The starting design is a 66-residue helical minibinder directed at a GAF domain-containing protein from Phyllobacteriaceae. The structures and binding effects described here are all model predictions, and experiments might show otherwise.

Target sequence: MTMKLSGHDVDLDEPATVYEDRFTPGLFFSHLSQAIRYVACIPIGKQSGSVSIVSQSGLQFGVAEINVLHDHLLRSRAAKANPTAF

Starting design: SSPKERVERLLTEMKRAAERGDLRAFQRAHREFNEVIDYLDLEDQRDYFKIVSEIRRELREKLARQ

The two are predicted to dock like this:
């Protein structure tokens, strides 16, 4: 939750909607983190340059912001995924 | 059943909903998918999210014809 981006506190757990382009109805995700991972998994040849995510709090993320947030998620997931693994 | 087996059944439900243009059925299965997907490893998540995007494209095409 304390991730800062462009001077905003970004809550990765709040609901968010992916807009794959201007003409596609949004795809709802319960968590912004899921929305970010979803966009990151679209093949480059099929991803619109106008893809965006809009959080429930009203923040909008374009490709550059999505990439930064995705990199953060990968680092955060490695720290949390299996803390008791033997 | 395992989380992976549950996700795969949900993908099948999403696929069937997309084939018949049933947005509500797709949304219900997708919400359940979101509850389980975080328990899978990153490679499985990547594979399954790619499949969702393909199913979503099929649904969009089906709805556009209605």
């Amino acid at each position: 939750m304390t991730m800062k981006l462009s001077g905003h506190d970004v809550d990765l757990d709040e609901p968010a909607t992916v807009y794959e382009d201007r003409f596609t109805p949004g795809l709802f995700f319960s968590h912004l983190s899921q929305a970010i991972r979803y966009v990151a998994c679209i093949p480059i040849g099929k991803q619109s340059g106008s893809v965006s995510i809009v959080s429930q709090s009203g923040l909008q993320f374009g490709v550059a912001e999505i990439n930064v947030l995705h990199d953060h998620l990968l680092r955060s997931r490695a720290a949390k995924a299996n803390p008791t693994a033997f | 059943s395992s989380p992976k087996e549950r996700v795969e059944r949900l993908l099948t439900e999403m696929k069937r909903a997309a084939e018949r243009g049933d947005l509500r059925a797709f949304q219900r299965a997708h919400r359940e998918f979101n509850e389980v997907i975080d328990y899978l490893d990153l490679e499985d998540q990547r594979d399954y999210f790619k499949i969702v995007s393909e199913i979503r494209r099929e649904l969009r095409e089906k709805l556009a014809r209605q």

The binder meets the target with its second and third helices. From the second, His30 rests on the target's strand residues Leu27 and Phe29, while Asn34 and Asp38 reach the target's Gln34 and Asp38 also pairs with its Arg37. From the third, Phe49, Val52 and Ser53 lie along the target helix bearing Arg37, Tyr38 and Cys41, and Arg56 and Arg60 extend to the target loop running from Glu20 to Pro25. Every replacement is made in the binder, and each mutant is compared with the parent sequence, the best design up to that point.

The first mutant is Ser53→Val, in the third helix, where serine touches the target's Tyr38. Predicted affinity is much higher, and this becomes the parent sequence. Valine keeps that contact and adds the target's Cys41 and Ile42, while the binder's Lys50 takes over from Arg46 against Cys41. A compact nonpolar side chain probably fills this hydrophobic patch better than a small hydroxyl does.

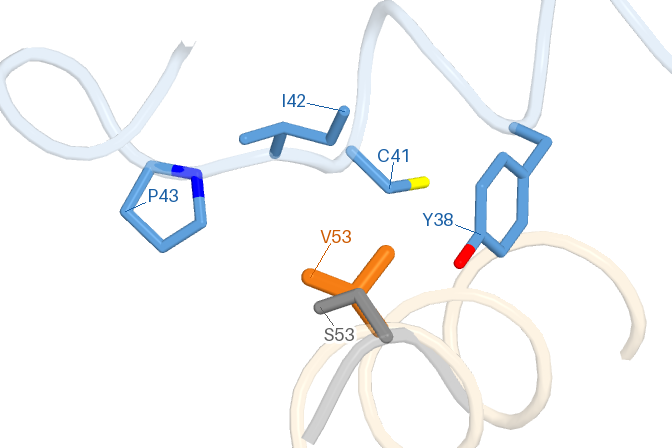
Ser53→Val beside the target's Tyr38, Cys41 and Ile42, with the old side chain in gray, the new one in orange and target residues in blue. Here and below, any dashes link polar atoms that lie close in one sampled model; only those that persist from model to model count as bonds in the text.

Leu23→Ile + Asn34→Tyr alters the second helix, where Leu23 has no consistent contact and Asn34 now hydrogen-bonds to the backbone of the target's Phe28. The mutant has much lower predicted affinity. Ile23 grazes the target's Pro25, and Tyr34 lies against its Phe28 and Ser30 without the hydrogen bond. Leaving that strand backbone unpaired is a plausible cost, although the two replacements are not separated.

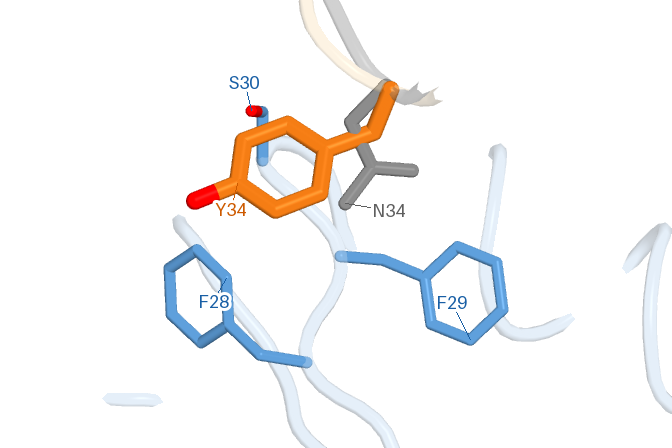
Asn34→Tyr with the target's Phe28, Phe29 and Ser30.

Asn34→Phe + Arg56→His changes the same asparagine along with an arginine that forms a salt bridge to the target's Glu20, bonds to its Pro25 backbone and lies over its Leu27. Predicted affinity is lower. Phe34 trades the backbone bond for packing, while His56 still reaches Glu20 and Leu27 but gives up the salt bridge and the bond to Pro25. Either loss of polar pairing could contribute.

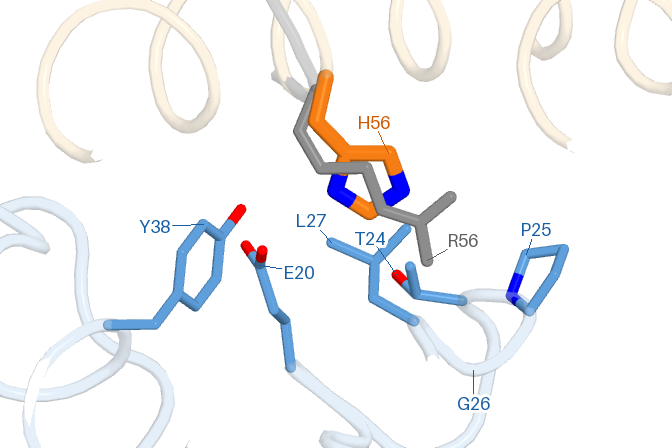
Arg56→His near the target's Glu20, Pro25 and Leu27.

In Asp38→Asn + Arg56→Ile, the same arginine is replaced together with an aspartate that hydrogen-bonds to the target's Gln34. Predicted affinity falls steeply. The mutant cannot be placed reliably on the target, so its contacts are unknown. On chemical grounds, isoleucine can supply neither the charge nor the side-chain hydrogen bonds of arginine.

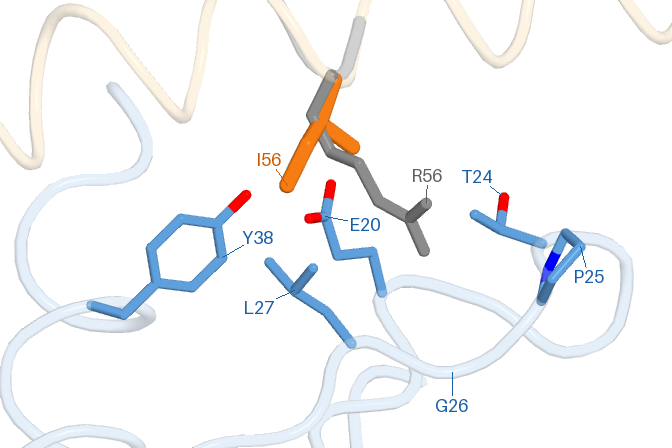
Arg56→Ile, overlaid on the earlier design's pose, with the target's Glu20, Pro25 and Leu27.

Leu23→His + His30→Val + Arg56→Glu combines the largely free Leu23, the histidine resting on the target's Leu27 and Phe29, and the arginine paired with its Glu20. Again predicted affinity is far lower, and the binding arrangement is uncertain. Glutamate could repel Glu20 and valine may be too short to cover the strand, but neither idea can be checked against a dependable structure.

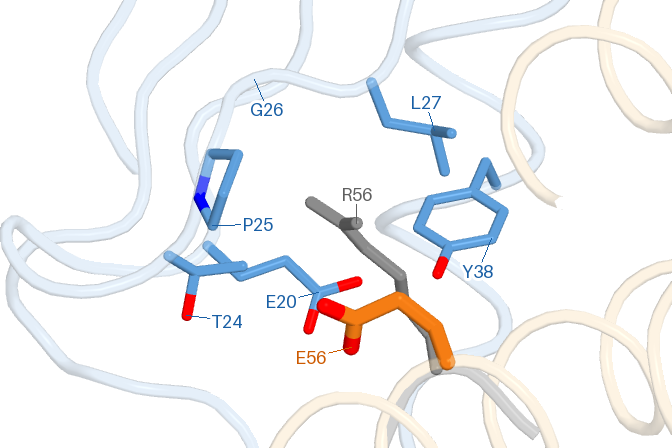
Arg56→Glu with the target's Glu20, Thr24, Pro25 and Leu27.

His30→Met + Phe49→Trp exchanges two rings: His30 on the target's Leu27 and Phe29, and Phe49 amid its Phe29, Gln34, Arg37, Tyr38 and Cys41. The result is a much lower predicted affinity. Met30 no longer touches Leu27, and Trp49 no longer touches Arg37. Both remain suitable for nonpolar packing, which suggests that shape matters here as well as hydrophobicity.

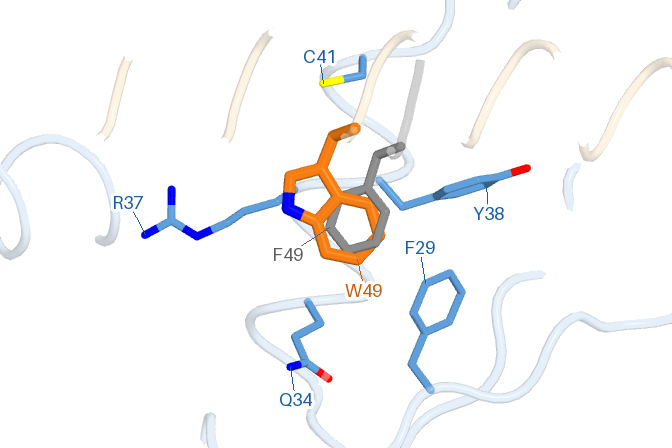
Phe49→Trp among the target's Phe29, Gln34, Arg37, Tyr38 and Cys41.

His30→Tyr changes only the ring lying on the target's Leu27 and Phe29. Predicted affinity is lower than for the parent sequence. Tyrosine keeps Leu27 and bonds to the target's Phe28 backbone but leaves Phe29, and the binder's Phe49 loses the target's Arg37 and Cys41. The longer side chain may shift the binder enough to loosen packing elsewhere.

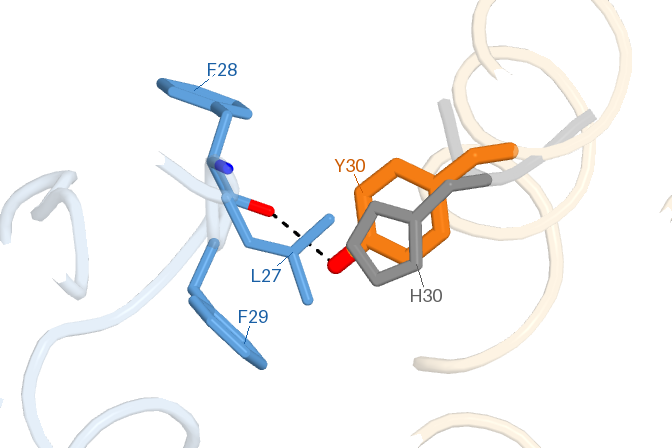
His30→Tyr beside the target's Leu27, Phe28 and Phe29.

Asp47→His + Arg60→Lys falls in the third helix. Asp47 has no regular partner on the target, whereas Arg60 forms a salt bridge with the target's Asp21 and a hydrogen bond with its Thr24. Predicted affinity is higher, and both replacements enter the parent sequence. His47 stays clear of the target, and Lys60 keeps the salt bridge without the Thr24 bond. These contacts do not explain the gain or show which replacement provides it.

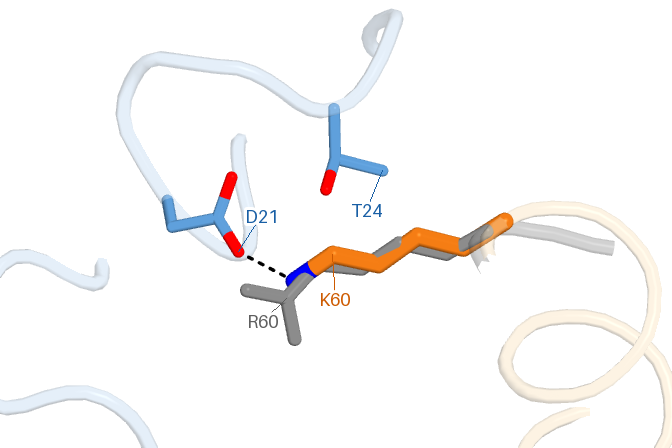
Arg60→Lys with the target's Asp21 and Thr24.

In Leu40→Ala + Gln45→Met + Arg57→Lys, loop residue Leu40 and third-helix Gln45 begin without stable contacts, while Arg57 lies against the target's similarly charged Lys46. Predicted affinity is essentially unchanged, so the parent sequence stays. Ala40 and the binder's Pro3 and Lys4 meet the target's terminal Phe86, Met45 brushes its Arg37, and Lys57 remains near Lys46. The new peripheral packing appears to add little, and the like charges persist.

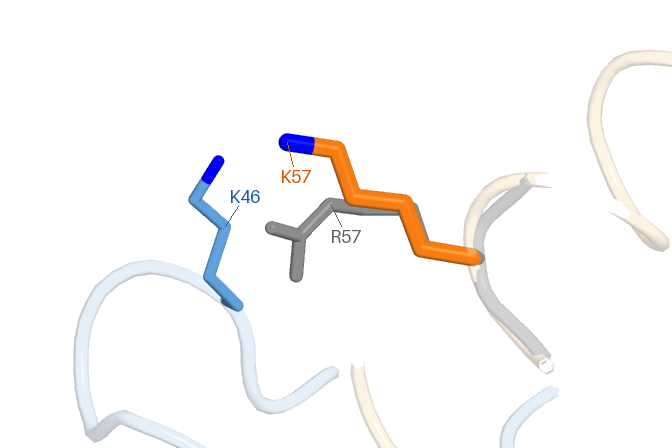
Arg57→Lys next to the target's Lys46.

Leu40→Gln + Val53→Leu pairs that same loop position with the valine seated on the target's Tyr38, Cys41 and Ile42. This mutant is lower in predicted affinity. Gln40 makes no lasting contact, and Leu53 touches the same residues as valine. The patch may suit the smaller side chain better, although the contacts do not show this and an effect on the binder's loop is possible.

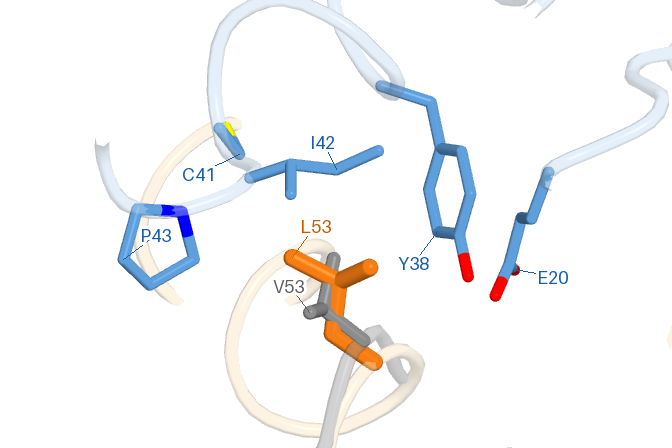
Val53→Leu against the target's Tyr38, Cys41 and Ile42.

Leu23→Phe + Phe49→Tyr + Arg56→Glu involves a leucine that now touches the target's Pro25, the phenylalanine between the target's strand and helix, and the arginine paired with its Glu20. Predicted affinity drops. Phe23 still meets Pro25, but Tyr49 loses the target's Phe29 and Gln34, and Glu56 puts a negative charge near Glu20 in place of arginine's contacts. Poorer packing and repulsion may both contribute.

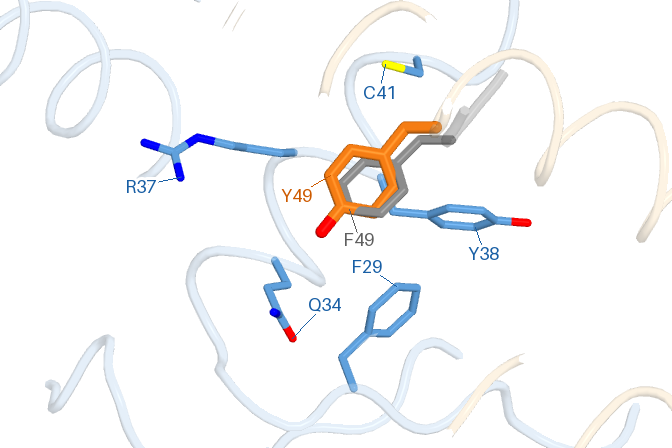
Phe49→Tyr with the target's Phe29, Gln34, Arg37, Tyr38 and Cys41.

Phe49→Glu acts alone on the ring that touches the target's Phe29, Gln34, Arg37, Tyr38 and Cys41. Predicted affinity is far lower. Glutamate forms a salt bridge with Arg37 but abandons the other partners, and the binder's Asn34 loses its bond to the target's Phe28. An ion pair apparently cannot make up for aromatic packing at the center of the interface.

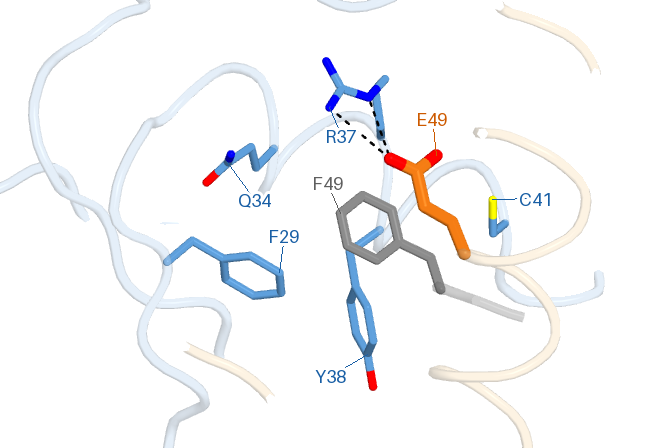
Phe49→Glu near the target's Phe29, Arg37 and Tyr38.

Gln45→Arg + Arg56→Tyr replaces a glutamine without a steady partner and the arginine that engages the target's Glu20, Pro25 and Leu27. A large fall in predicted affinity follows. Arg45 finds no partner either. Tyr56 preserves the Pro25 backbone bond and packs against the target's Glu20, Thr24 and Leu27, but forms no salt bridge. This points toward a role for positive charge at position 56, though Arg45 may share responsibility.

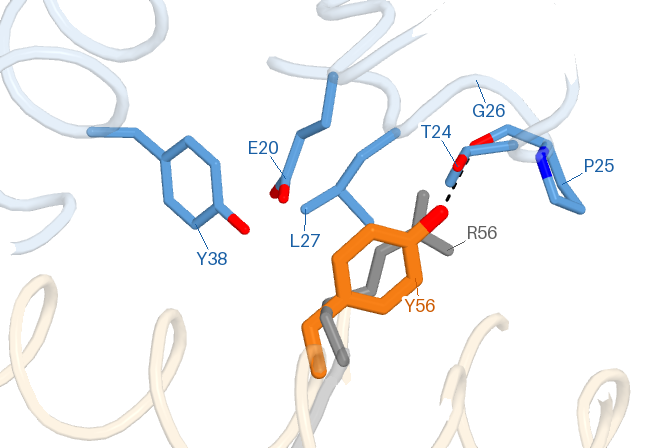
Arg56→Tyr with the target's Glu20, Thr24, Pro25 and Leu27.

Asp38→Val + Gln45→Met changes the aspartate bonded to the target's Gln34 and the same unengaged glutamine. Predicted affinity stays about level, and neither replacement is kept. Val38 only skims the target's His31 and Gln34, while Met45 reaches its Phe86. The aspartate's hydrogen bond may be dispensable, or the new packing may offset its loss.

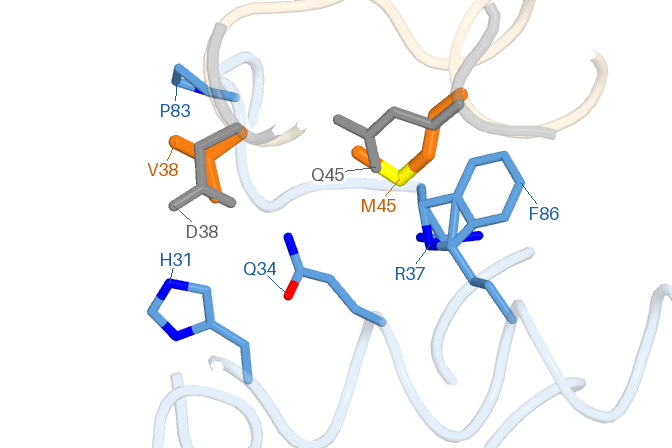
Asp38→Val + Gln45→Met with the target's His31, Gln34, Arg37 and Phe86.

Arg46→Thr + Tyr48→His + Glu58→Ile lies wholly in the third helix. Arg46 makes marginal contact with the target's Cys41, and the other two have no consistent target contact. The mutant has higher predicted affinity and becomes the parent sequence. Thr46 hydrogen-bonds to the target's Arg37, which also gains a backbone bond from the binder's Leu42 and packing from Gln45. Exchanging a long cation for a small hydroxyl may let Arg37 settle against the binder. His48 and Ile58 remain away from the target, but could contribute through the binder's fold.

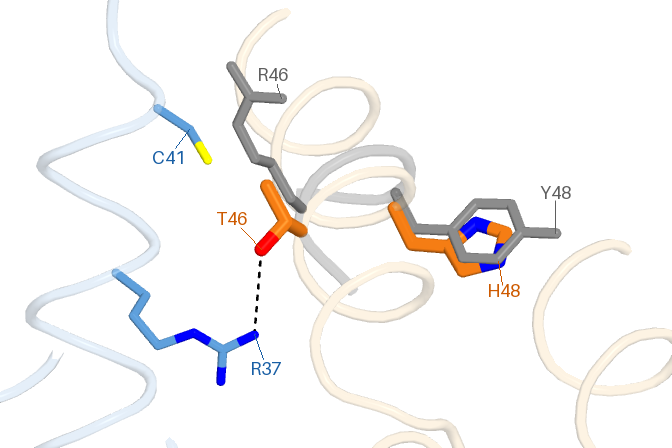
Arg46→Thr + Tyr48→His with the target's Arg37 and Cys41.

Phe49→Tyr, now by itself, adds a hydroxyl to a ring that in this parent sequence touches the target's Phe29, Gln34, Arg37 and Tyr38. Predicted affinity is lower. Tyr49 leaves Phe29 and Gln34 and picks up the target's Cys41, while the binder's Leu42 and Gln45 lose their hydrogen bonds to Arg37. The hydroxyl probably displaces the ring from a closely fitting site.

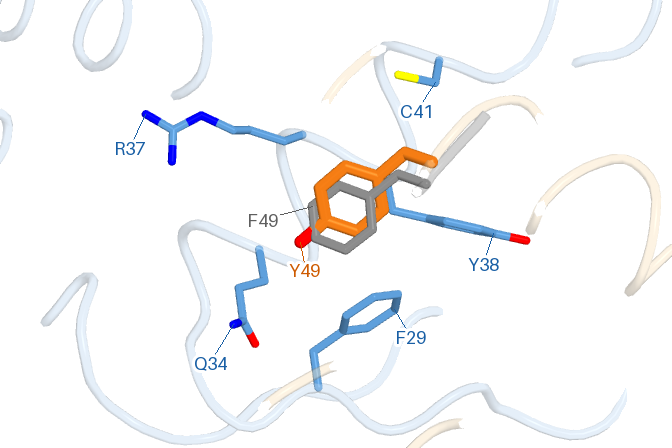
Phe49→Tyr amid the target's Phe29, Gln34, Arg37, Tyr38 and Cys41.

Asn34→Phe, also by itself, replaces the amide bonded to the backbone of the target's Phe28. Predicted affinity is much lower. Phe34 packs against Phe28 without that bond, the binder's Phe26 loses the target's Leu27, and contacts around the target's Arg37 thin out. The site seems to need a small polar group, and this replacement could explain much of the loss in the earlier mutant that also carried Arg56→His.

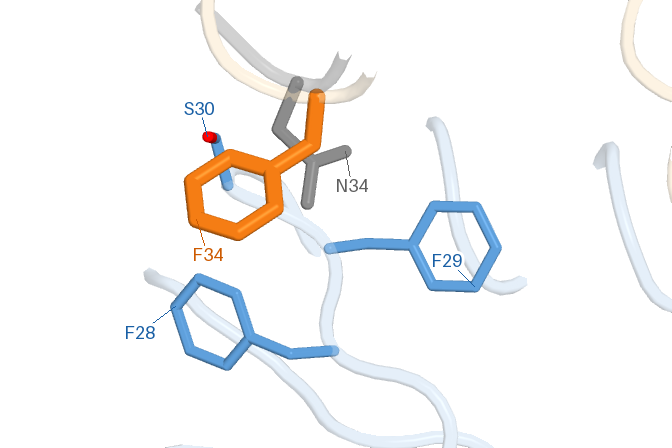
Asn34→Phe beside the target's Phe28, Phe29 and Ser30.

The best design overall carries Arg46→Thr + Asp47→His + Tyr48→His + Ser53→Val + Glu58→Ile + Arg60→Lys. Its predicted affinity is much higher than that of the starting design, and its interface is modelled with confidence.

Final design: SSPKERVERLLTEMKRAAERGDLRAFQRAHREFNEVIDYLDLEDQTHHFKIVVEIRRILKEKLARQ

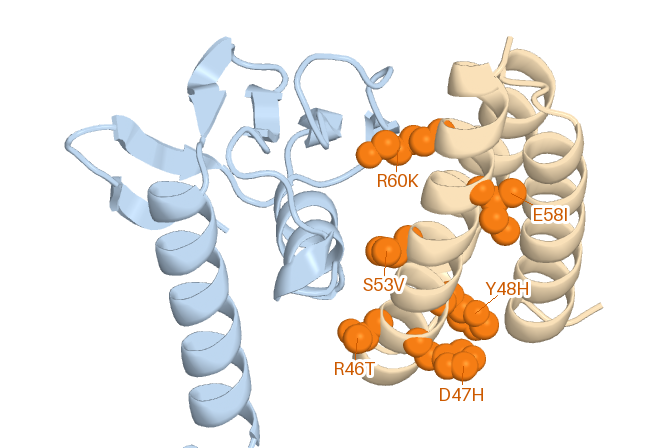
The final complex, with the target in pale blue, the binder in pale orange and side chains that differ from the starting design as orange spheres.

The predictions favor a closely fitted nonpolar center. Binder position 49 does best with phenylalanine among the target's Phe29, Gln34, Arg37 and Tyr38; tyrosine and glutamate each lower predicted affinity, as does a mutant containing tryptophan. Position 53 favors a compact hydrophobic side chain on the target's Tyr38, Cys41 and Ile42, with valine giving the clearest single gain and a leucine-bearing mutant faring worse.

Around that center, the predictions favor specific polar partners. The target's strand is best served by His30 over its Leu27 and Phe29 and by Asn34 bonded to its Phe28 backbone. Arg56 supplies charge for the target's Glu20 and a hydrogen bond for its Pro25, and every mutant lacking it has lower predicted affinity, although none changes it alone. Neutral hydrogen-bonding groups around the target's Arg37, including Thr46, and a lysine at position 60 also appear favorable, but their support comes from combined replacements. The changes to avoid are large aromatic side chains at positions 30 and 34, added polarity at 49, and acidic or uncharged residues at 56. Extra contact with the target's terminal Phe86 brings no evident predicted benefit.